Designing a nanobody against a ribosomal L7ae-like protein

The target is a 50S ribosomal protein L7ae-like protein from Clostridia, or possibly one domain of it. The site spans one face of a helix, the neighboring strands, and loops that include the stretch near the start of the chain.

The target sequence is: MLFYNSLQRRVLMKLEELAKVQITVGTKSLMRRLNADEVQEVFLADDADLYLKQKVTTLCDERNVPVNKVRSMQELGQACGVKVDTAAVGVLK

The binder is a nanobody, a single antibody domain, and it starts as: QVQLVESGGGLVQTGGSLRLSCAASGRTFSDYDMGWFRQAPGKEREFVSSIWWDAGITFYANSVKGRFTISRDNAKNTVYLQMNSLKAEDTAVYYCAAGDAYTLFWRLPEQYAYWGQGTQVTVSS

This is the structural model for those sequences.
Amino acid sequence: MLFYNSLQRRVLMKLEELAKVQITVGTKSLMRRLNADEVQEVFLADDADLYLKQKVTTLCDERNVPVNKVRSMQELGQACGVKVDTAAVGVLK
Amino acid sequence: QVQLVESGGGLVQTGGSLRLSCAASGRTFSDYDMGWFRQAPGKEREFVSSIWWDAGITFYANSVKGRFTISRDNAKNTVYLQMNSLKAEDTAVYYCAAGDAYTLFWRLPEQYAYWGQGTQVTVSS
């Protein structure tokens, strides 16, 4: 895993930038894409179900994919331009 | 602005147990992810375990999985590290750390803004 140097500064996207990149929305599709090594960064809502958060964070840890925590599913959904609460989003490679 | 004080270190025989505590001062302890790191003489500080503000999200270094358990009590502003089946290789100064960043590589010490002074753990045969 790369450390915090110059690469760490460029790995962390701002939430408002999600509308400008290729993403996968929703836990099922995210888990599939993570297993396929297609995800570079995950956004995860803090108020999502605990079991869901455990599953996503475990896989991200195994795959060395950074996780951005977002305060709420509502905030994450709005950033993705969807009209529903969203627990997890993957930024695609 | 968090101050962290570790306690519970000491001398213990191989196979023994210790419980480390890290008392945090500050109004927003529940907003912090917490971690334990350790440093043996002549080695770099290494990740041991972390627990997010949500106590159900925990991580462990492979070398301690199954032997160490991290937990937190937000009412007491305290994080714990229960260390069982101790080995000589566990000898180190153990540091408590707190991070308030929303984006983490939770295994990296650079992600943690606040650090305790450390508590010595020595495992002898």

All structures and binding outcomes here are computational predictions, not measurements. Residues are numbered sequentially along each chain, without an antibody numbering scheme.

The nanobody begins with its CDR2 loop against the target's helix, around L50 to D61, and its CDR3 loop reaching toward the target's P66 to N68 and F3 and Y4. In CDR1, binder D33 forms a salt bridge with target K69. Every change is made to the binder, and each variant is built on and compared with the reference, the best design so far.

Does I57H gain or lose predicted affinity? It loses a great deal. The binder's I57, in CDR2, lies against target L50, K53, Q54 and T57, and with histidine there the model cannot place the binder reliably. A flat, polar ring is probably a poor substitute for a branched hydrocarbon on this part of the helix.

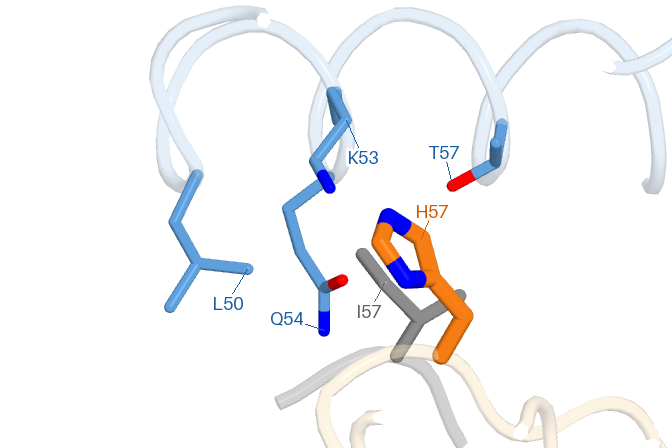
The I57H change beside target L50, K53, Q54 and T57, with the old side chain in gray, the new one in orange and target residues in blue. Only one of the repeated predictions is pictured each time, with dashes for its possible hydrogen bonds; a bond that most other predictions lack is treated as absent in the text.

Is it true that I57D is predicted to bind more poorly? Yes, far more poorly, and again no dependable binding arrangement emerges. Aspartate could in principle pair with target K53, but it removes the nonpolar surface that isoleucine lays against the helix. Burying a charge there probably costs more than a salt bridge could repay.

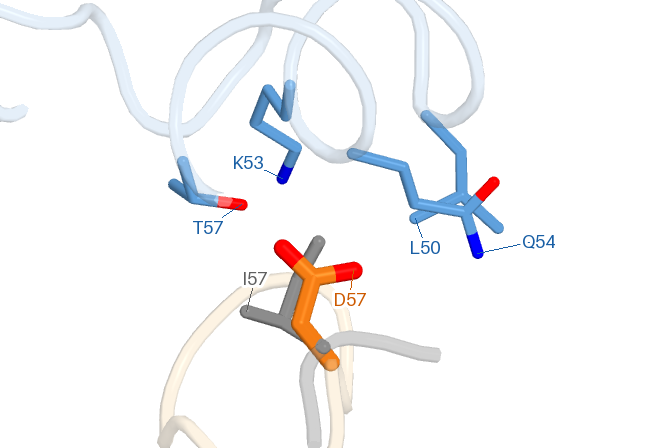
I57D, laid onto the reference pose, beside target L50, K53, Q54 and T57.

Is there any predicted binding penalty from D54G/T103F? Yes, a clear one. In the reference, binder D54 in CDR2 forms a salt bridge with target K53, and binder T103 in CDR3 rests against target N68. Glycine gives up the charge, phenylalanine adds bulk, and the variant's position on the target is uncertain. Either change could be responsible.

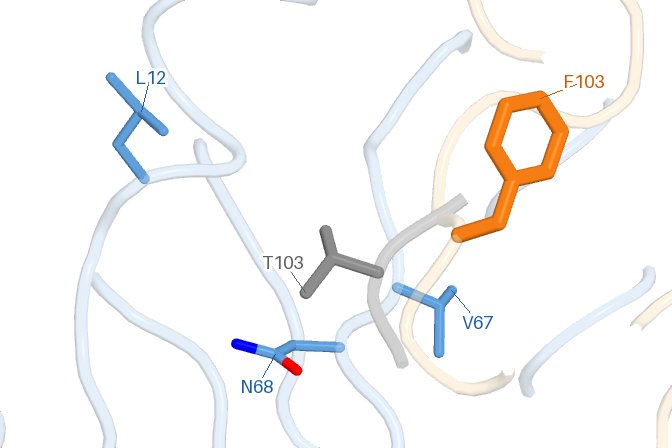
T103F with target L12, V67 and N68.

Would you expect L104Y/F105Y/E110N to help the binder engage the target? Yes, it is predicted to help. All of these changes are in CDR3. Binder L104 only grazes target P66 and V67, whereas Y104 makes a backbone-to-backbone hydrogen bond with V67. Binder Y105 keeps phenylalanine's contacts with target V11 and P66, while N110 trades glutamate's contact with target Y4 for a faint one with Q8.

The new bond is an appealing explanation: a side chain can favor a backbone bond by changing how its loop sits. The changes arrive together, however, so none can claim the credit. This variant becomes the reference.

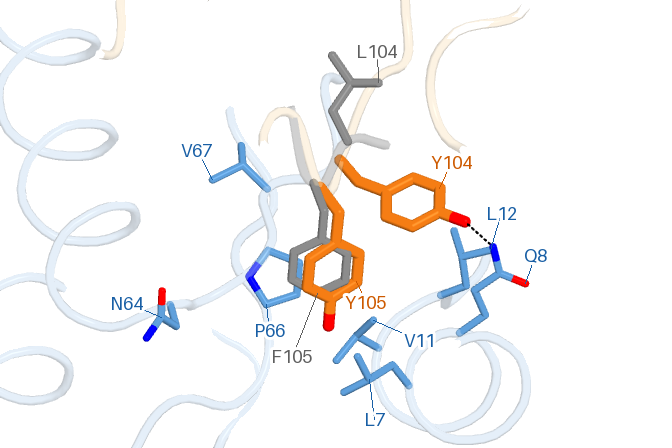
L104Y and F105Y with target residues including V11, L12, P66 and V67.

Is W52S likely to strengthen binding? No, it is predicted to weaken it greatly. The binder's W52, in CDR2, spans target T57, V67 and K69, touching both helix and strand. Serine is far too small to cover that surface, which probably explains why the model finds no convincing complex.

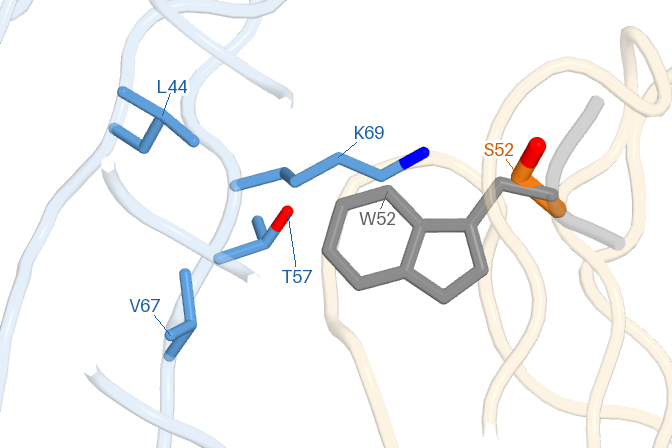
W52S with target L44, T57, V67 and K69.

Is L108Q bad news for binding? No, it is predicted to be good news. In the current reference, binder L108 in CDR3 leans on target Y4. Glutamine makes no lasting contact with the target, and the binder shifts its position. The contacts do not explain the gain, but the change is kept and this variant becomes the reference.

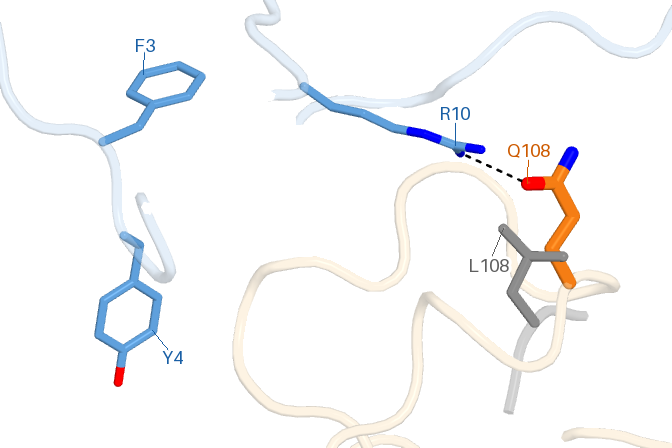
L108Q with target F3, Y4 and R10.

Does predicted affinity rise or fall with D33N/Y104S/Y105L? It falls steeply. Asparagine removes the charge behind binder D33's salt bridge with target K69. Serine replaces the Y104 ring, which now lies against target L12 and N68, and leucine replaces the Y105 ring beside target P66. The model cannot settle on a placement, and with so much altered at once the blame cannot be assigned.

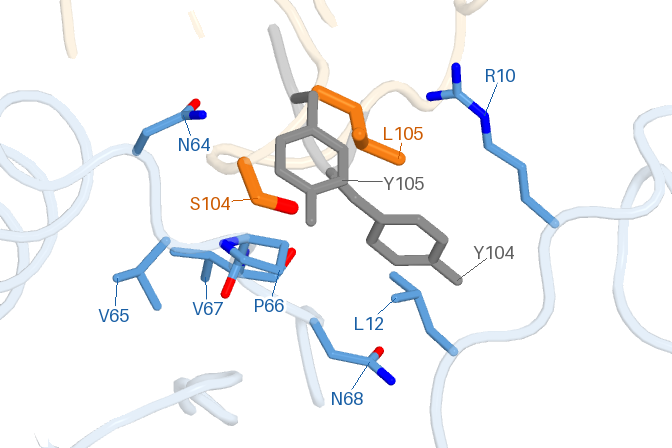
Y104S and Y105L, laid onto the reference pose, with target residues including L12, P66, V67 and N68.

Does the R107K variant bind more poorly in the prediction? Yes, much more poorly. Binder R107, in CDR3, forms a salt bridge with target D61, and lysine forms one too. What disappears is elsewhere in the loop, where binder Y104 loses contact with target L12 and N68. Arginine's broad, flat tip can hydrogen-bond in ways lysine's cannot, so it may hold CDR3 in a shape that charge alone does not secure.

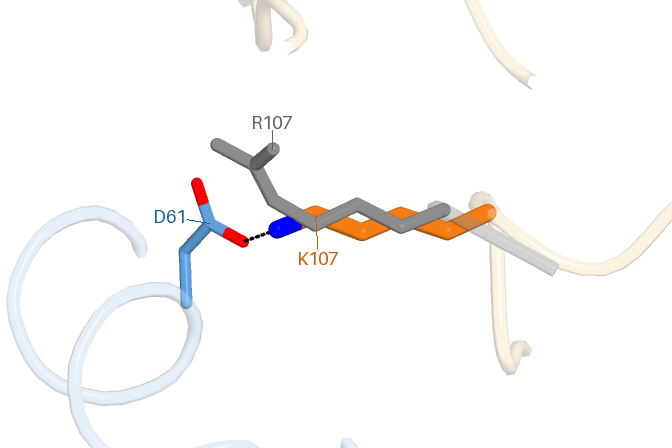
R107K with target D61.

Does D54S/Y105A carry a predicted binding penalty? Yes, a large one. Binder D54 pairs with target K53 but also sits near the like charge of target D46. Serine replaces that repulsion with a hydrogen bond to D46, while giving up the salt bridge. Alanine at binder position 105 loses the contact with target P66.

The binder also shifts. Its Y104 gains contact with target V67, but CDR2 loosens: W53 leaves target D46, G56 loses its backbone hydrogen bond to target Q54, and I57 leaves target T57. Whichever change drives this, relieving a local repulsion does not guarantee a better interface.

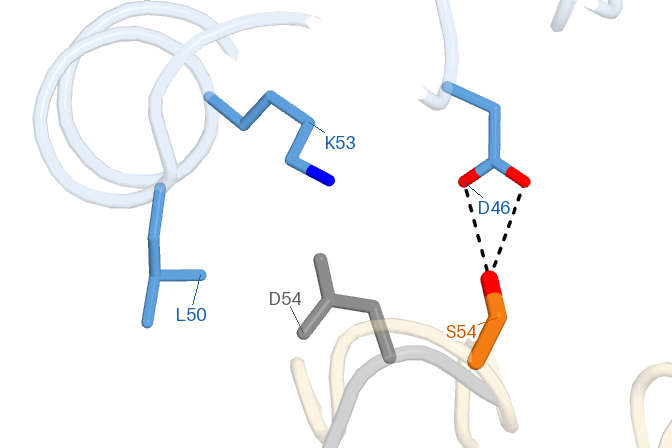
D54S with target D46, L50 and K53.

Should we expect W53T/Y102R to help engagement? Yes, the prediction improves. Binder W53, in CDR2, rests on target D46 and hydrogen-bonds to it, and threonine gives up both interactions. In CDR3, binder Y102 only brushes target F3, whereas R102 hydrogen-bonds to target N68 and the backbone of K69. Arginine's reach and hydrogen-bond donors plausibly suit this strand, though the pair does not separate the two effects. Both changes go into the new reference.

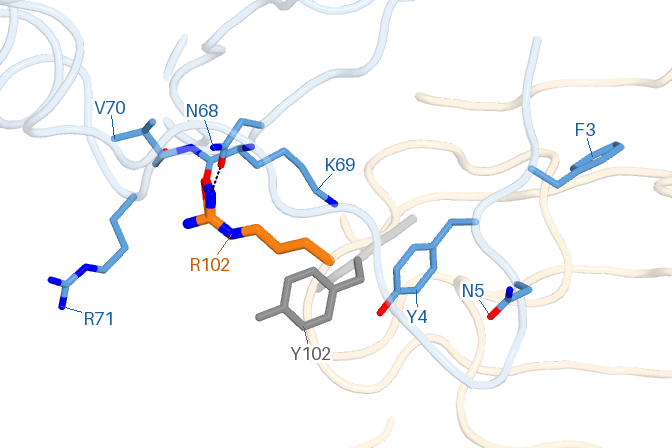
Y102R with target residues including F3, N68 and K69.

Is I57A likely to tighten binding? No, it is predicted to weaken it sharply, leaving no trustworthy placement. Alanine is nonpolar but too short to cover target L50, K53, Q54 and T57 as isoleucine does. Taken with histidine and aspartate, it suggests that binder position 57 needs both hydrophobic character and enough bulk.

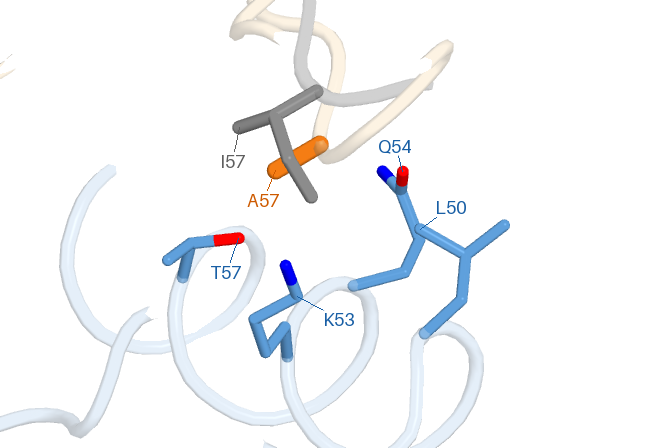
I57A with target L50, K53, Q54 and T57.

Does G56P/Y104I/W106F spell trouble for binding? Yes, serious trouble in the prediction. Binder G56 makes a backbone hydrogen bond to target Q54, and proline both stiffens the backbone and lacks an amide hydrogen. Isoleucine shortens binder Y104 beside target L12 and N68. Binder W106, in CDR3, lies against target D61 and V67 and hydrogen-bonds to D61, a bond phenylalanine's ring cannot make. The modelled complex is unreliable, and any of these changes could contribute.

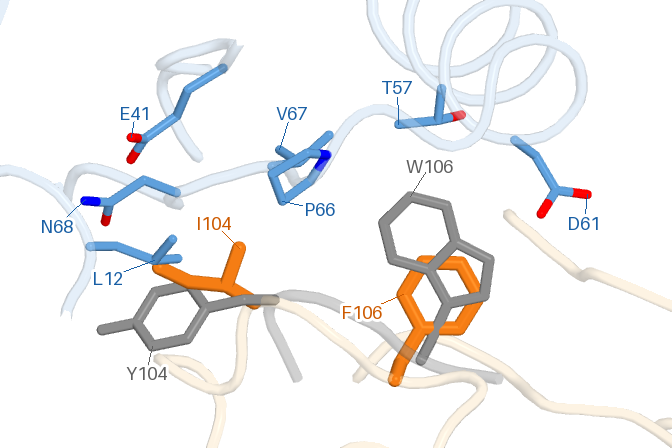
Y104I and W106F, laid onto the reference pose, with target residues including L12, D61, V67 and N68.

Does R102K/Y104K gain or lose predicted affinity? Neither; it is about level, so the reference stands. Binder K102 loses arginine's hydrogen bonds and only skims target K69. Binder K104, however, keeps the contacts with target L12 and N68 and the backbone bond to V67, while adding side-by-side contact with V67 and a hydrogen bond to N68. A loss and a gain may be cancelling. Lysine's long hydrocarbon stem seems able to stand in for a ring here.

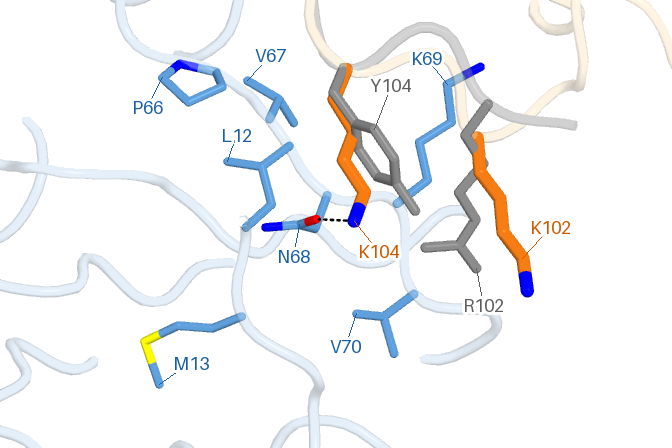
R102K and Y104K with target residues including L12, V67, N68 and K69.

Is it true that R102Y/N110E weakens predicted binding? Yes, clearly. Both changes restore starting residues. Binder Y102 makes only glancing contact with target K69 and R71, in place of arginine's hydrogen bonds. Binder N110, which rests against target Y4 in this reference, becomes a glutamate with no persistent partner. The result supports keeping R102 and N110, without showing which matters more.

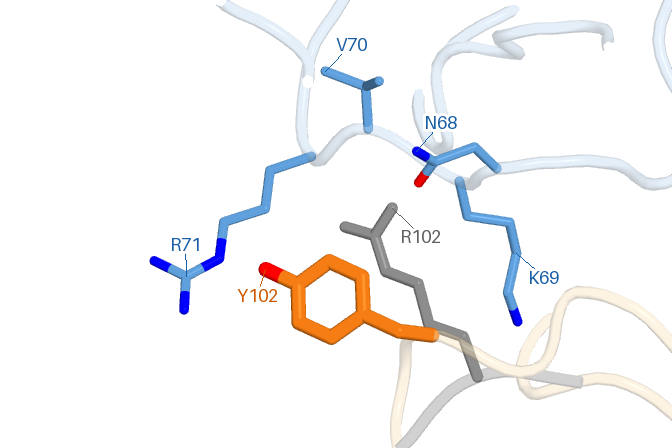
R102Y with target N68, K69, V70 and R71.

Is there a predicted penalty for G56S/I57S/Y104N? Yes, a heavy one, and the binder has no well-defined position. The changes affect binder G56, with its bond to target Q54, binder I57 on the helix, and binder Y104 beside target L12 and N68. Given the earlier results at position 57, that serine alone might be enough, but the other changes are not cleared.

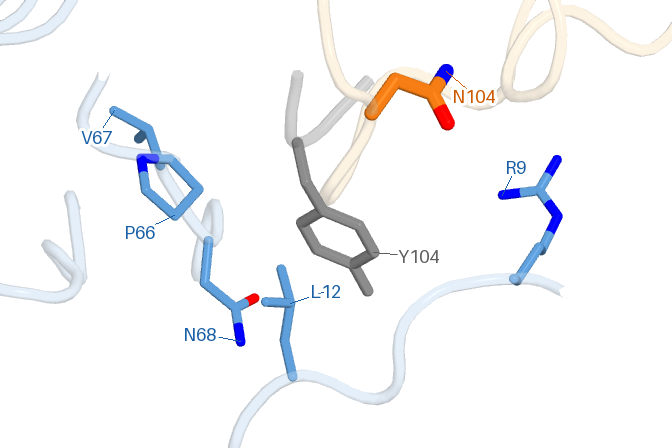
Y104N, laid onto the reference pose, with target residues including L12, P66, V67 and N68.

Would you expect D54E/G56P to help the binder engage? No, it is predicted to hinder engagement. Binder E54 keeps the salt bridge to target K53 but lies close to the negative target D46. Binder P56 touches target L50 in place of glycine's backbone bond to Q54. Next door, binder I57 loses contact with target K53, Q54 and T57. The changes probably reshape the CDR2 turn and lift isoleucine away, though neither is tested alone.

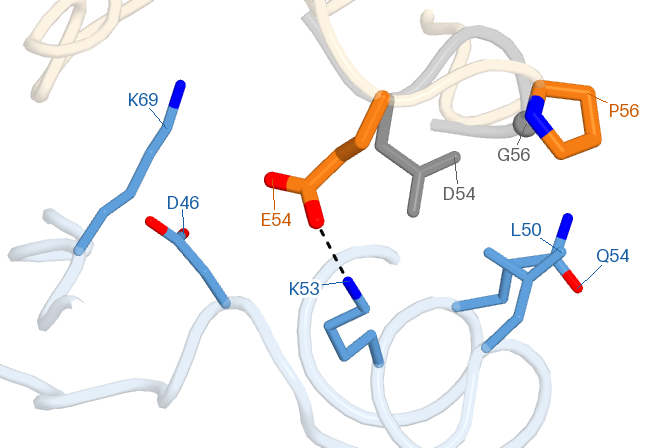
D54E and G56P with target residues including D46, L50, K53 and Q54.

Is Y104D likely to strengthen binding? No, the model predicts a large loss and cannot place the binder with confidence. Binder Y104 lies against target L12 and N68 while its backbone bonds to V67. Since leucine serves in the starting design and lysine is tolerated alongside R102K, a ring does not seem essential. Aspartate probably offers too little nonpolar surface and puts a negative charge near hydrophobic residues.

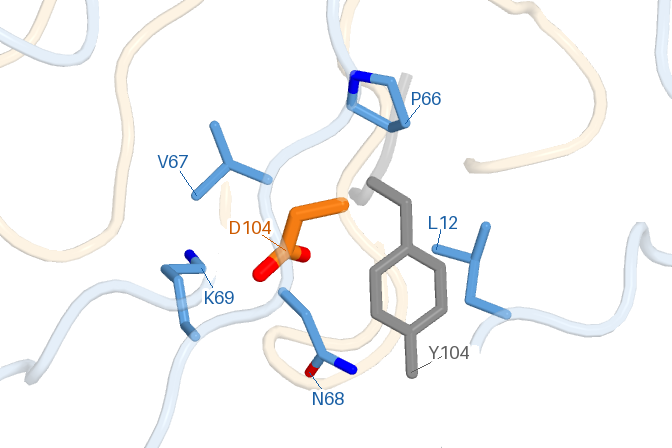
Y104D, laid onto the reference pose, with target residues including L12, V67 and N68.

Is Q108M bad news for binding? No, it is predicted to be neither good nor bad, and the reference stays. Binder Q108 has no stable partner, while methionine reaches target Y4, and binder Y105 gains contact with target L7. Leucine also touched Y4 and fared worse than glutamine, so that contact appears to offer little in itself.

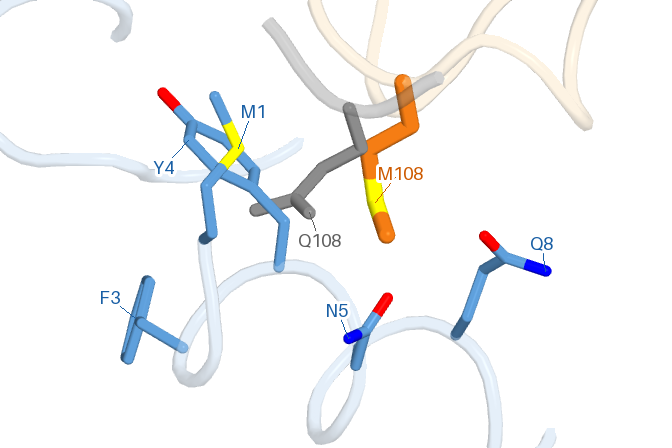
Q108M with target residues including F3, Y4 and Q8.

The best design overall carries W53T/Y102R/L104Y/F105Y/L108Q/E110N. It is predicted to bind far better than the starting nanobody, and its interface is modelled with confidence.

Its sequence is: QVQLVESGGGLVQTGGSLRLSCAASGRTFSDYDMGWFRQAPGKEREFVSSIWTDAGITFYANSVKGRFTISRDNAKNTVYLQMNSLKAEDTAVYYCAAGDARTYYWRQPNQYAYWGQGTQVTVSS

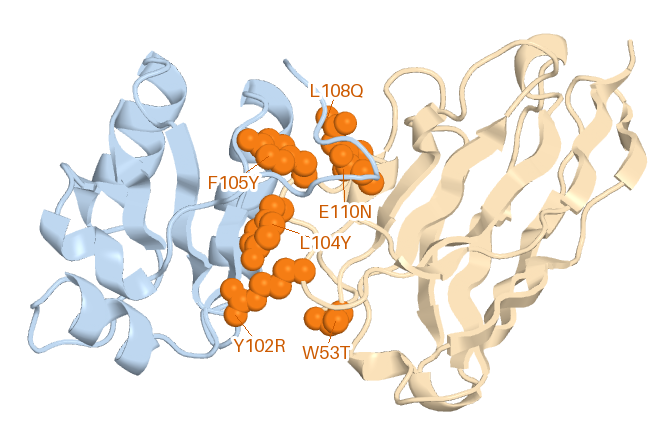
The whole final complex, with the target in pale blue, the binder in pale orange and the side chains that differ from the start as orange spheres.

The predictions favor a binder that covers the target's helix and neighboring strand with substantial side chains. The clearest cases are binder I57, a branched hydrophobe against target L50, K53, Q54 and T57, and binder W52, a large aromatic spanning target T57, V67 and K69. Binder F59 and W106 extend that cover toward target D61. Around it sit salt bridges from binder D33 to target K69, D54 to target K53, and R107 to target D61, the last favoring arginine over lysine. Glycine at binder position 56 appears to suit the turn, although it is never changed alone.

Along the target's strand, the predictions favor a long side chain such as tyrosine at binder position 104, reaching target L12 while its backbone bonds to V67. The best design also has R102 hydrogen-bonding to target N68 and K69, Y105 against target R10 and P66, and N110 beside target Y4, all introduced in combination with other changes. Direct contact from binder positions 53 and 108 looks dispensable. The predictions argue against small or polar residues at 57, serine at 52, aspartate at 104, and combinations that pull CDR2 away from the helix.